# Side-chain replacements in a minibinder against a bacterial RNA ligase domain-containing protein

Target, a bacterial RNA ligase domain-containing protein: MKKMPTLFVREFEANHKIIIHNEVTSSCEWVLNGDGIATEKIDGACCAIFDGRYWRRYDAKRGKPIPENAVLCQPEADAVTGHLPCWVPVTTNPADKWYLEALQNSNISLTDDGTYEAVGPHFQSNPYNHDKDIIVKHGSIILDLPDRSFEGIREFLNTHYIEGIVFHRGNGEMCKIKRSDFGFPWMNSKR

Starting minibinder: QNEGFDRYVERFLEQNGLKTVQEVRDYLDEDLTLDEAEKFLDYSGTDFEKVKKLVIKFFKKNLQ

Co-folded model of the target and the binder:
Amino acid sequence: MKKMPTLFVREFEANHKIIIHNEVTSSCEWVLNGDGIATEKIDGACCAIFDGRYWRRYDAKRGKPIPENAVLCQPEADAVTGHLPCWVPVTTNPADKWYLEALQNSNISLTDDGTYEAVGPHFQSNPYNHDKDIIVKHGSIILDLPDRSFEGIREFLNTHYIEGIVFHRGNGEMCKIKRSDFGFPWMNSKR
Amino acid sequence: QNEGFDRYVERFLEQNGLKTVQEVRDYLDEDLTLDEAEKFLDYSGTDFEKVKKLVIKFFKKNLQ
């Protein structure tokens, strides 16, 4: 799965502060034309099922070998970071145990091809407060988003406490928008 | 600091196999992915220079 673009143009200020503009990213115009399905962006770790196997995301770092049996997510390294995102098989090695437990706790077949998000006590900040690790299929939580304009999305994210939205075109094209892109907090307990 | 930020820092350090203060510092300065940076900003509610200090502090306190 390639890096997905953000729906609206973002400007990065000093201090990594994001300012989002009411200007659609050119590769995402199909969203504003009413194409694709709005789904909840799930805050976890990316994994996948394909070729009868279960895979996790791995970003091969600059100057490091690509793992054996890796499947590249894109043909070339990211121009900014030099990282090359890959799928690597989930195994019984200790480094993979939380991914394996998440699959085992889920009633999902290795024939159910797709991308998933691993969530739970051992993934990210466990924002959903799950008692055990599970995987959730990308695009499975459909949102009722009636207004896809900048202001409509801003208001939706202001009134719904989710990390963001992923639009799925159905042909593999996707774009995202996060509540934090509008300056709204996500999982920041100090607020 | 908050519990969510600390959970993420722990997962981040474990996942990337960072064993020394210098490795942590180097990773944060040169190898951090955009997704990791955005998560640190989201979970911390502060700027990235302060995030780096908090991550180093967590490492020294918990993993030395």
């Amino acid at each position: 799965m390639k890096k997905m673009p953000t729906l609206f143009v973002r400007e990065f200020e000093a201090n990594h502060k994001i300012i989002i503009h009411n200007e659609v990213t050119s590769s995402c115009e199909w969203v504003l034309n009413g194409d694709g399905i709005a789904t909840e962006k799930i805050d976890g770790a990316c994994c996948a099922i394909f070729d009868g196997r279960y895979w996790r995301r791995y970003d091969a770092k600059r100057g490091k070998p690509i793992p054996e049996n890796a499947v590249l997510c894109q043909p070339e390294a990211d121009a900014v970071t030099g990282h090359l995102p890959c799928w690597v098989p989930v195994t019984t090695n200790p480094a993979d145990k939380w991914y394996l437990e998440a699959l085992q706790n889920s009633n999902i077949s290795l024939t159910d091809d797709g991308t998933y998000e691993a969530v739970g006590p051992h993934f990210q900040s466990n924002p959903y407060n799950h008692d055990k690790d599970i995987i959730v299929k990308h695009g499975s939580i459909i949102l009722d988003l009636p207004d896809r304009s900048f202001e409509g999305i801003r208001e939706f994210l202001n009134t719904h406490y989710i990390e963001g939205i992923v639009f799925h075109r159905g042909n593999g094209e996707m774009c995202k928008i996060k509540r934090s892109d509008f300056g709204f907090p996500w999982m920041n307990s100090k607020r | 600091q908050n519990e969510g930020f600390d959970r993420y820092v722990e997962r981040f350090l474990e996942q990337n196999g960072l064993k020394t203060v210098q490795e942590v510092r180097d990773y944060l300065d040169e190898d951090l992915t955009l997704d990791e940076a955005e998560k640190f900003l989201d979970y911390s509610g502060t700027d990235f220079e302060k995030v780096k200090k908090l991550v180093i502090k967590f490492f020294k306190k918990n993993l030395q």

All structures and outcomes here were computed, and none was tested experimentally.

## Trial 1: N2E and R7W

N2E with R7W versus the starting template, in predicted binding: a large advantage to the template. Binder Arg7, in helix 1, had rested on target Ser125 and hydrogen-bonded to its backbone, while Asn2 only grazed target Asn188 and Ser189. The variant could not be placed reliably. A rigid indole may be too bulky beside Ser125, but the two replacements were not separated.

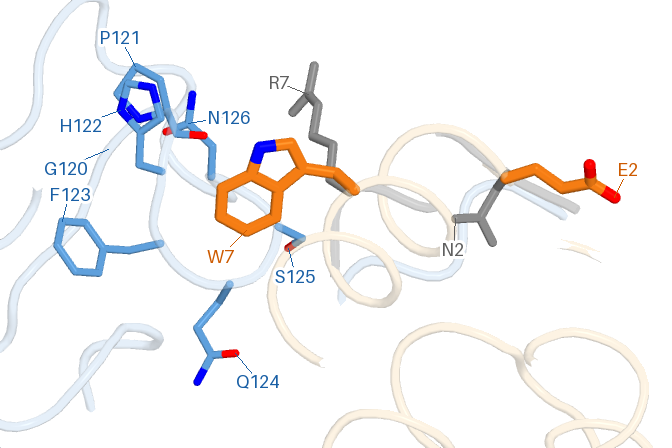
R7W and N2E overlaid on the template's pose near target Gln124, Ser125 and Asn126, with old side chains gray, new ones orange and target residues blue. In every panel, a dashed line is a polar contact in that particular model; only those that persist from model to model count as bonds in the text.

## Trial 2: D42W

With D42W, the binder was expected to bind far less tightly. Binder Asp42, in helix 3, had formed a salt bridge with target Lys178 and a hydrogen bond with Ser180, despite the like charge of nearby target Glu163. No convincing complex emerged with tryptophan, suggesting that this polar spot suits a small carboxylate better than a large neutral ring.

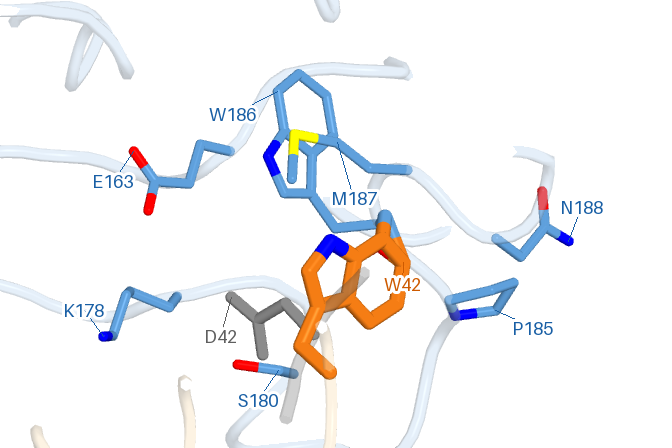
D42W beside target Glu163, Lys178 and Ser180.

## Trial 3: Q15F

The Q15F variant was predicted to bind much worse, and its position on the target became uncertain. Binder Gln15, in helix 1, had only brushed target Tyr99, so the contacts did not explain a loss this large.

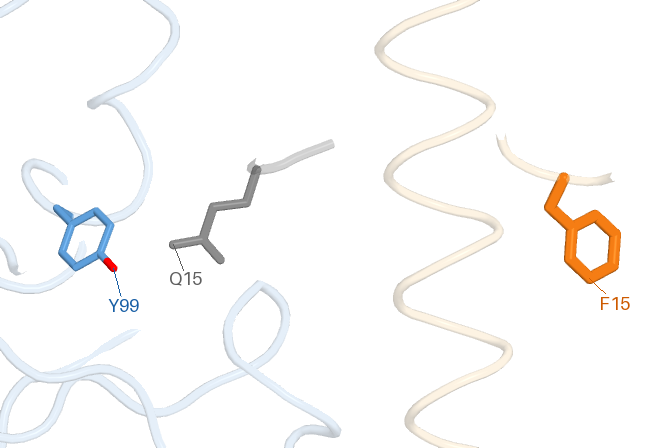
Q15F overlaid on the template's pose near target Tyr99.

## Trial 4: K39D and Y43T

With K39D and Y43T, modelled interaction with the target was strongly disfavoured. In helix 3, binder Lys39 had formed salt bridges with target Asp43 and Glu163. Binder Tyr43 had hydrogen-bonded to target Asp43 and Ser125 and lain against Ser125 and Met187. Aspartate would bring negative charge to an acidic site, and threonine lacks tyrosine's reach. Either could explain why no dependable binding mode remained.

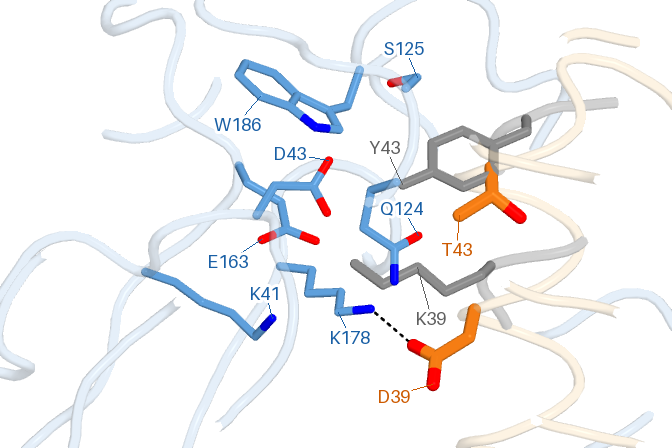
Y43T and K39D near target Asp43, Ser125 and Glu163.

## Trial 5: L32H and Y43V

L32H with Y43V versus the template, in predicted binding: a large advantage to the template. Binder Leu32, in a loop, had made only glancing contact with target His83. Valine at binder position 43 offered neither a hydroxyl nor an aromatic face, and the variant had no credible placement. This again suggested a need for tyrosine, although neither trial changed it alone.

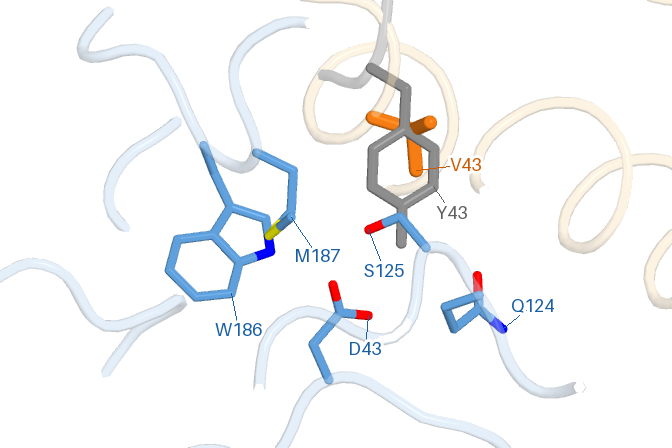
Y43V near target Asp43, Ser125 and Met187.

## Trial 6: R11N and L63M

With R11N and L63M, the binder was expected to bind far more tightly. Binder Arg11, in helix 1, had simply leaned on target His122. Asn11 kept that contact and hydrogen-bonded to the backbone of target Pro121 and Gln124, a job suited to a short amide that both donates and accepts. Position 63, in helix 4, had no lasting target contact with either residue, so Asn11 was the likelier cause, though it was not tested alone.

Elsewhere, binder Tyr8 gained packing on target Ser125, and binder Asp31 gained packing and a backbone hydrogen bond with target Lys61. Binder Arg7 lost its hydrogen bond to the Ser125 backbone. Both replacements entered the template.

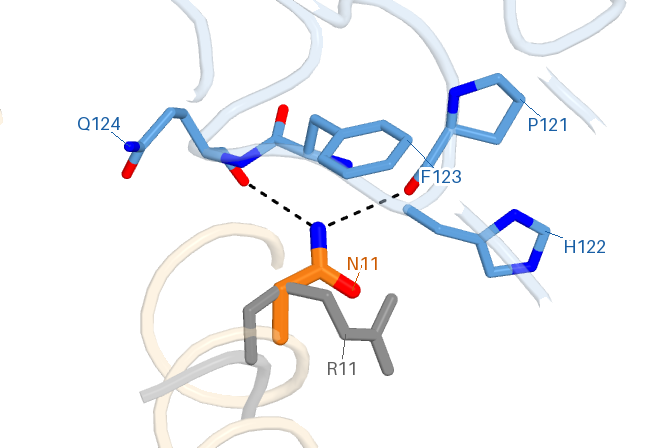
R11N beside target Pro121, His122 and Gln124.

## Trial 7: Q1M and L54D

The Q1M and L54D variant was predicted to bind worse. Neither original binder residue had engaged the target consistently. The terminal Met1 just reached target Lys190 and Arg191, while Asp54 in helix 4 still made no steady contact. Exchanging a helix-friendly leucine for aspartate may have unsettled the binder's fold, but the interface offered no explanation.

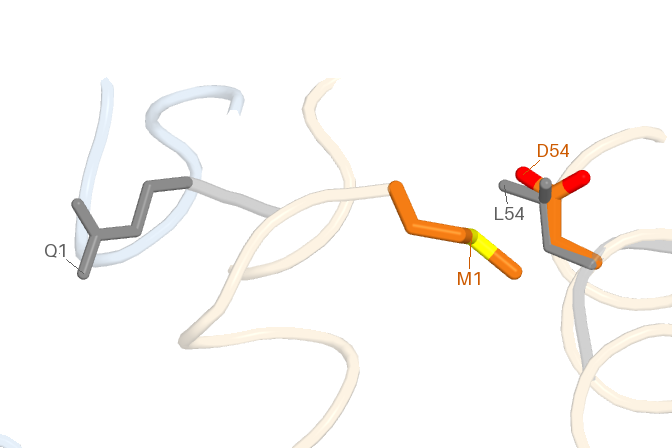
Q1M and L54D, with the old binder overlaid on the new pose and no target residue near enough to draw.

## Trial 8: K39R

Under K39R, modelled interaction with the target was essentially unaffected. Binder Arg39 kept the salt bridge to target Asp43 but lost the one to Glu163. It also avoided the like charge of target Lys41, hydrogen-bonded to the backbone of target Gly44 and lay against Gln124. These changes apparently balanced, suggesting that either basic residue can serve here. The template kept Lys39.

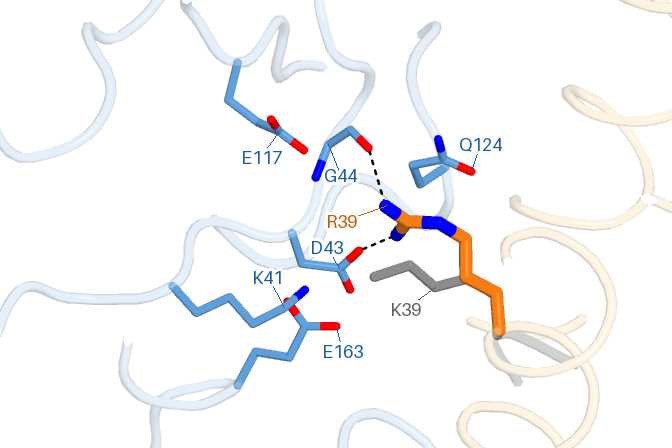
K39R among target Lys41, Asp43, Gly44, Gln124 and Glu163.

## Trial 9: E38R

E38R versus the template, in predicted binding: a large advantage to the template. Binder Glu38, in helix 3, had formed salt bridges with target Arg10 and Lys178. Reversing its charge presumably turned that attraction into repulsion, and no trustworthy complex was obtained.

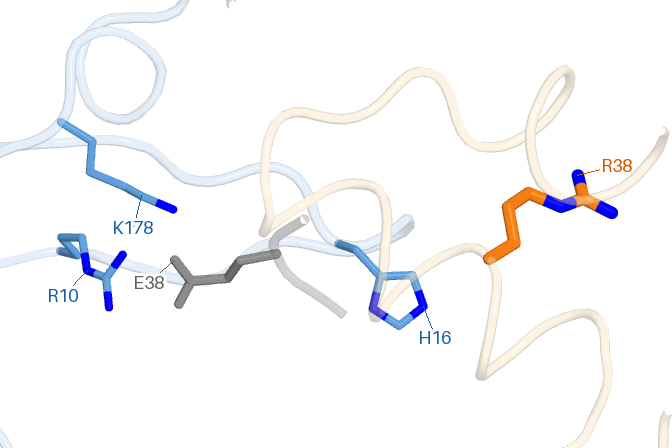
E38R overlaid on the template's pose near target Arg10 and Lys178.

## Trial 10: L41I

With L41I, the binder was expected to bind more tightly. Leucine and isoleucine both rested on target His16 from helix 3, but the neighbouring contacts changed. Binder Ala37 now also met His16, and binder Glu38 lay against target Ile18, although it came near the like charge of target Asp181. The altered branching may have seated the helix more snugly. Ile41 joined the template.

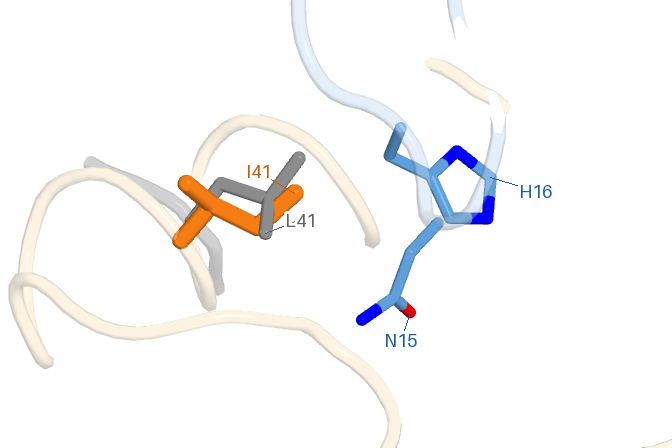
L41I beside target Asn15 and His16.

## Trial 11: Y27E and D35W

The Y27E and D35W variant was predicted to bind much worse, with no well-defined placement. Binder Tyr27, in helix 2, had lain against target Lys61, while Asp35 in helix 3 only skimmed target Lys176. Glutamate could attract a lysine but lacks a ring to support its aliphatic stem. That loss, the bulk of Trp35, or both may have been responsible.

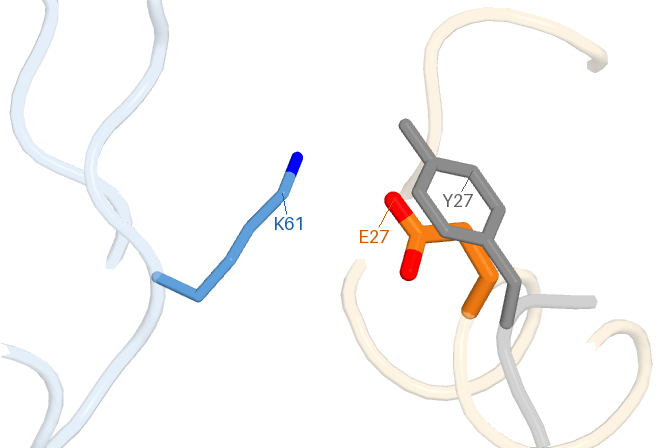
Y27E overlaid on the template's pose near target Lys61.

## Trial 12: R7I

Under R7I, modelled interaction with the target was favoured. In this template, binder Arg7 only packed against target Ser125, and isoleucine did the same. Packing on target Asn15 passed from binder Asp47 to Phe48. With arginine's hydrogen bond already gone, a compact, less flexible side chain may have covered Ser125 at lower cost. Ile7 was carried forward.

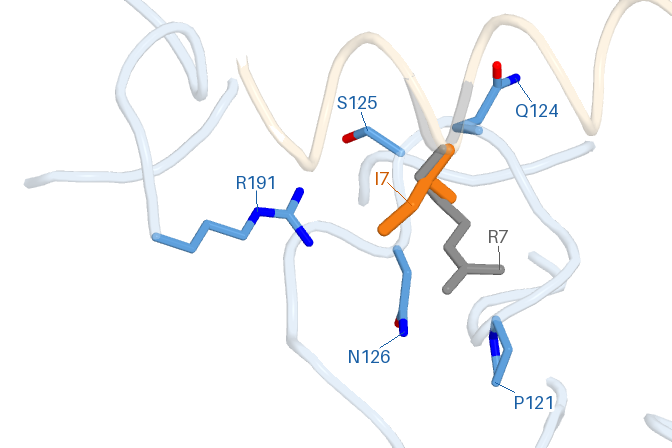
R7I near target Gln124, Ser125 and Asn126.

## Trial 13: G4K and L34E

G4K with L34E versus the template, in predicted binding: a tie. In helix 1, binder Gly4 had hardly met the target. Lys4 hydrogen-bonded to target Asn129 and the backbone of Ser125 and Asn126, and packed against Ser125 and Met187. In helix 3, Glu34 traded leucine's contact with target Thr81 for packing on Phe12 and salt bridges to target Lys3 and Arg10.

Binder Tyr43 lost its packing on target Gln124. The new polar contacts may only have repaid that loss and the cost of shedding water. Neither replacement was kept.

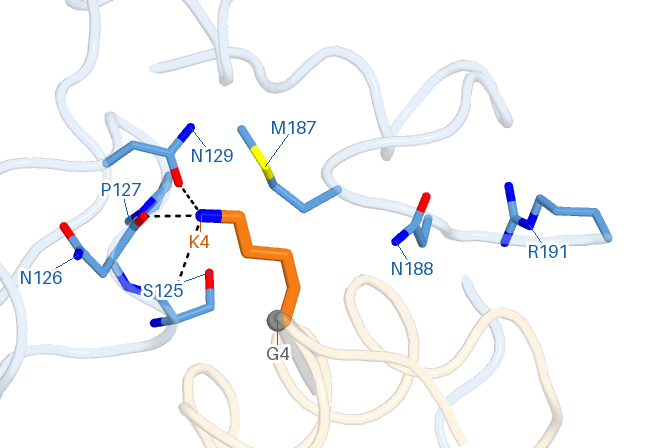
G4K near target Ser125, Asn126, Asn129 and Met187.

## Trial 14: E3W

With E3W, the binder was expected to bind less tightly. Binder Glu3, early in helix 1, had grazed target Arg191, and tryptophan packed against it. Binder Asp35 gained a salt bridge to target Lys3 but approached the like charge of target Asp59, which binder Thr33 no longer packed against. Binder Asp47 regained packing on target Asn15. The ring apparently did not make up for losing an acid near the target's basic tail.

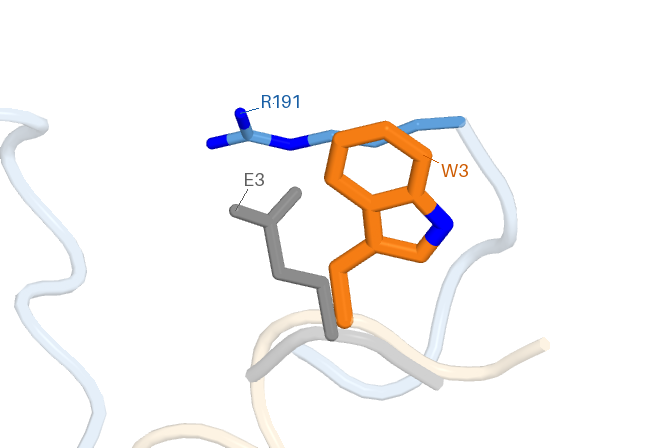
E3W beside target Arg191.

## Trial 15: A37I

The A37I variant was predicted to bind much worse. Binder Ala37, in helix 3, had sat against target His16, and isoleucine left the binding mode unresolved. Branching right next to the backbone may be hard to accommodate at this position.

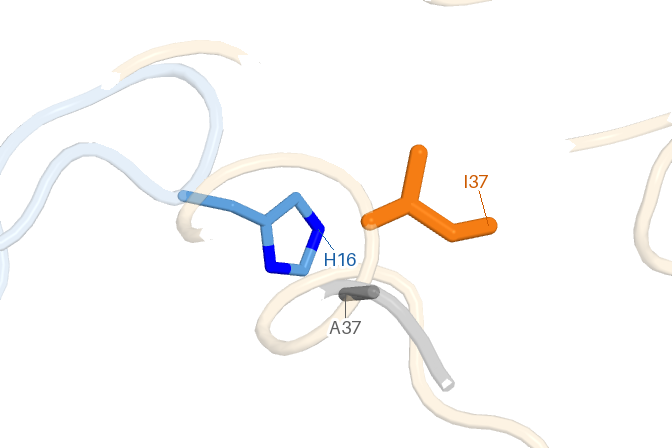
A37I overlaid on the template's pose near target His16.

## Trial 16: E3F

Under E3F, modelled interaction with the target was disfavoured. Binder Phe3 made no persistent target contact, losing even glutamate's light touch on target Arg191. Both aromatics had now fallen short, suggesting that the acid helped through longer-range attraction or by stabilising the start of its helix.

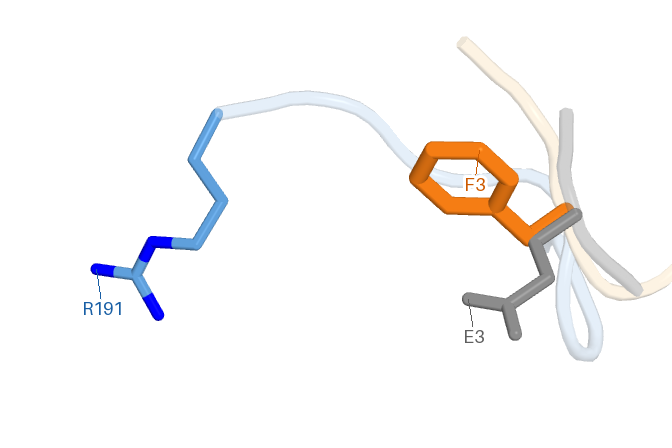
E3F near target Arg191.

## Trial 17: D31N and A37L

D31N with A37L versus the template, in predicted binding: a tie. Binder Asn31, in helix 2, stayed against target Lys61 but lost the backbone hydrogen bond, while Leu37 packed on target His16 as alanine had. Binder Glu38 lost its packing on target Ile18, and binder Phe48 its packing on target Asn15. Leucine's tolerance, at least in this pairing, pointed to shape rather than size as isoleucine's problem at position 37. The template was unchanged.

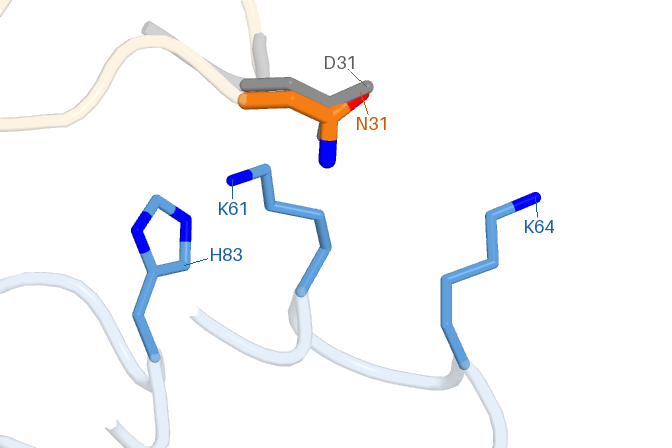
D31N near target Lys61, Lys64 and His83.

## The final design

The best design carried R7I, R11N, L41I and L63M. It was predicted to bind far better than the starting minibinder, with a confidently modelled interface.

Final sequence: QNEGFDIYVENFLEQNGLKTVQEVRDYLDEDLTLDEAEKFIDYSGTDFEKVKKLVIKFFKKNMQ

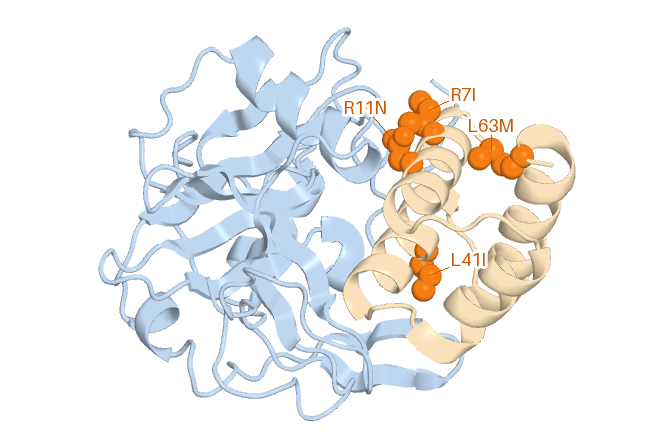
The final complex, with the target pale blue, the binder pale orange and side chains that differ from the start as orange spheres.

## What the predictions favour

The predictions favoured matched charges along binder helix 3: glutamate at 38 for target Arg10 and Lys178, aspartate at 42 for target Lys178 and Ser180, and lysine or arginine at 39 for target Asp43. Tyrosine at binder position 43 reached target Asp43, Gln124, Ser125 and Met187. Against target His16, isoleucine was preferred at binder position 41, while alanine, and apparently leucine, suited 37.

Helix 1 did best with compact side chains along the target loop from Pro121 to Ser125: isoleucine at 7 for packing and, probably, asparagine at 11 for backbone hydrogen bonds. Binder Tyr27 and Asp31 held target Lys61.

The predictions argued against charge reversal at binder position 38, tryptophan at 42, isoleucine at 37, phenylalanine at 15 and aromatics at 3. Paired replacements also cast doubt on tryptophan at 7 or 35, acids at 27, 39 or 54, and short side chains at 43. Extra contacts alone did not ensure better predicted binding.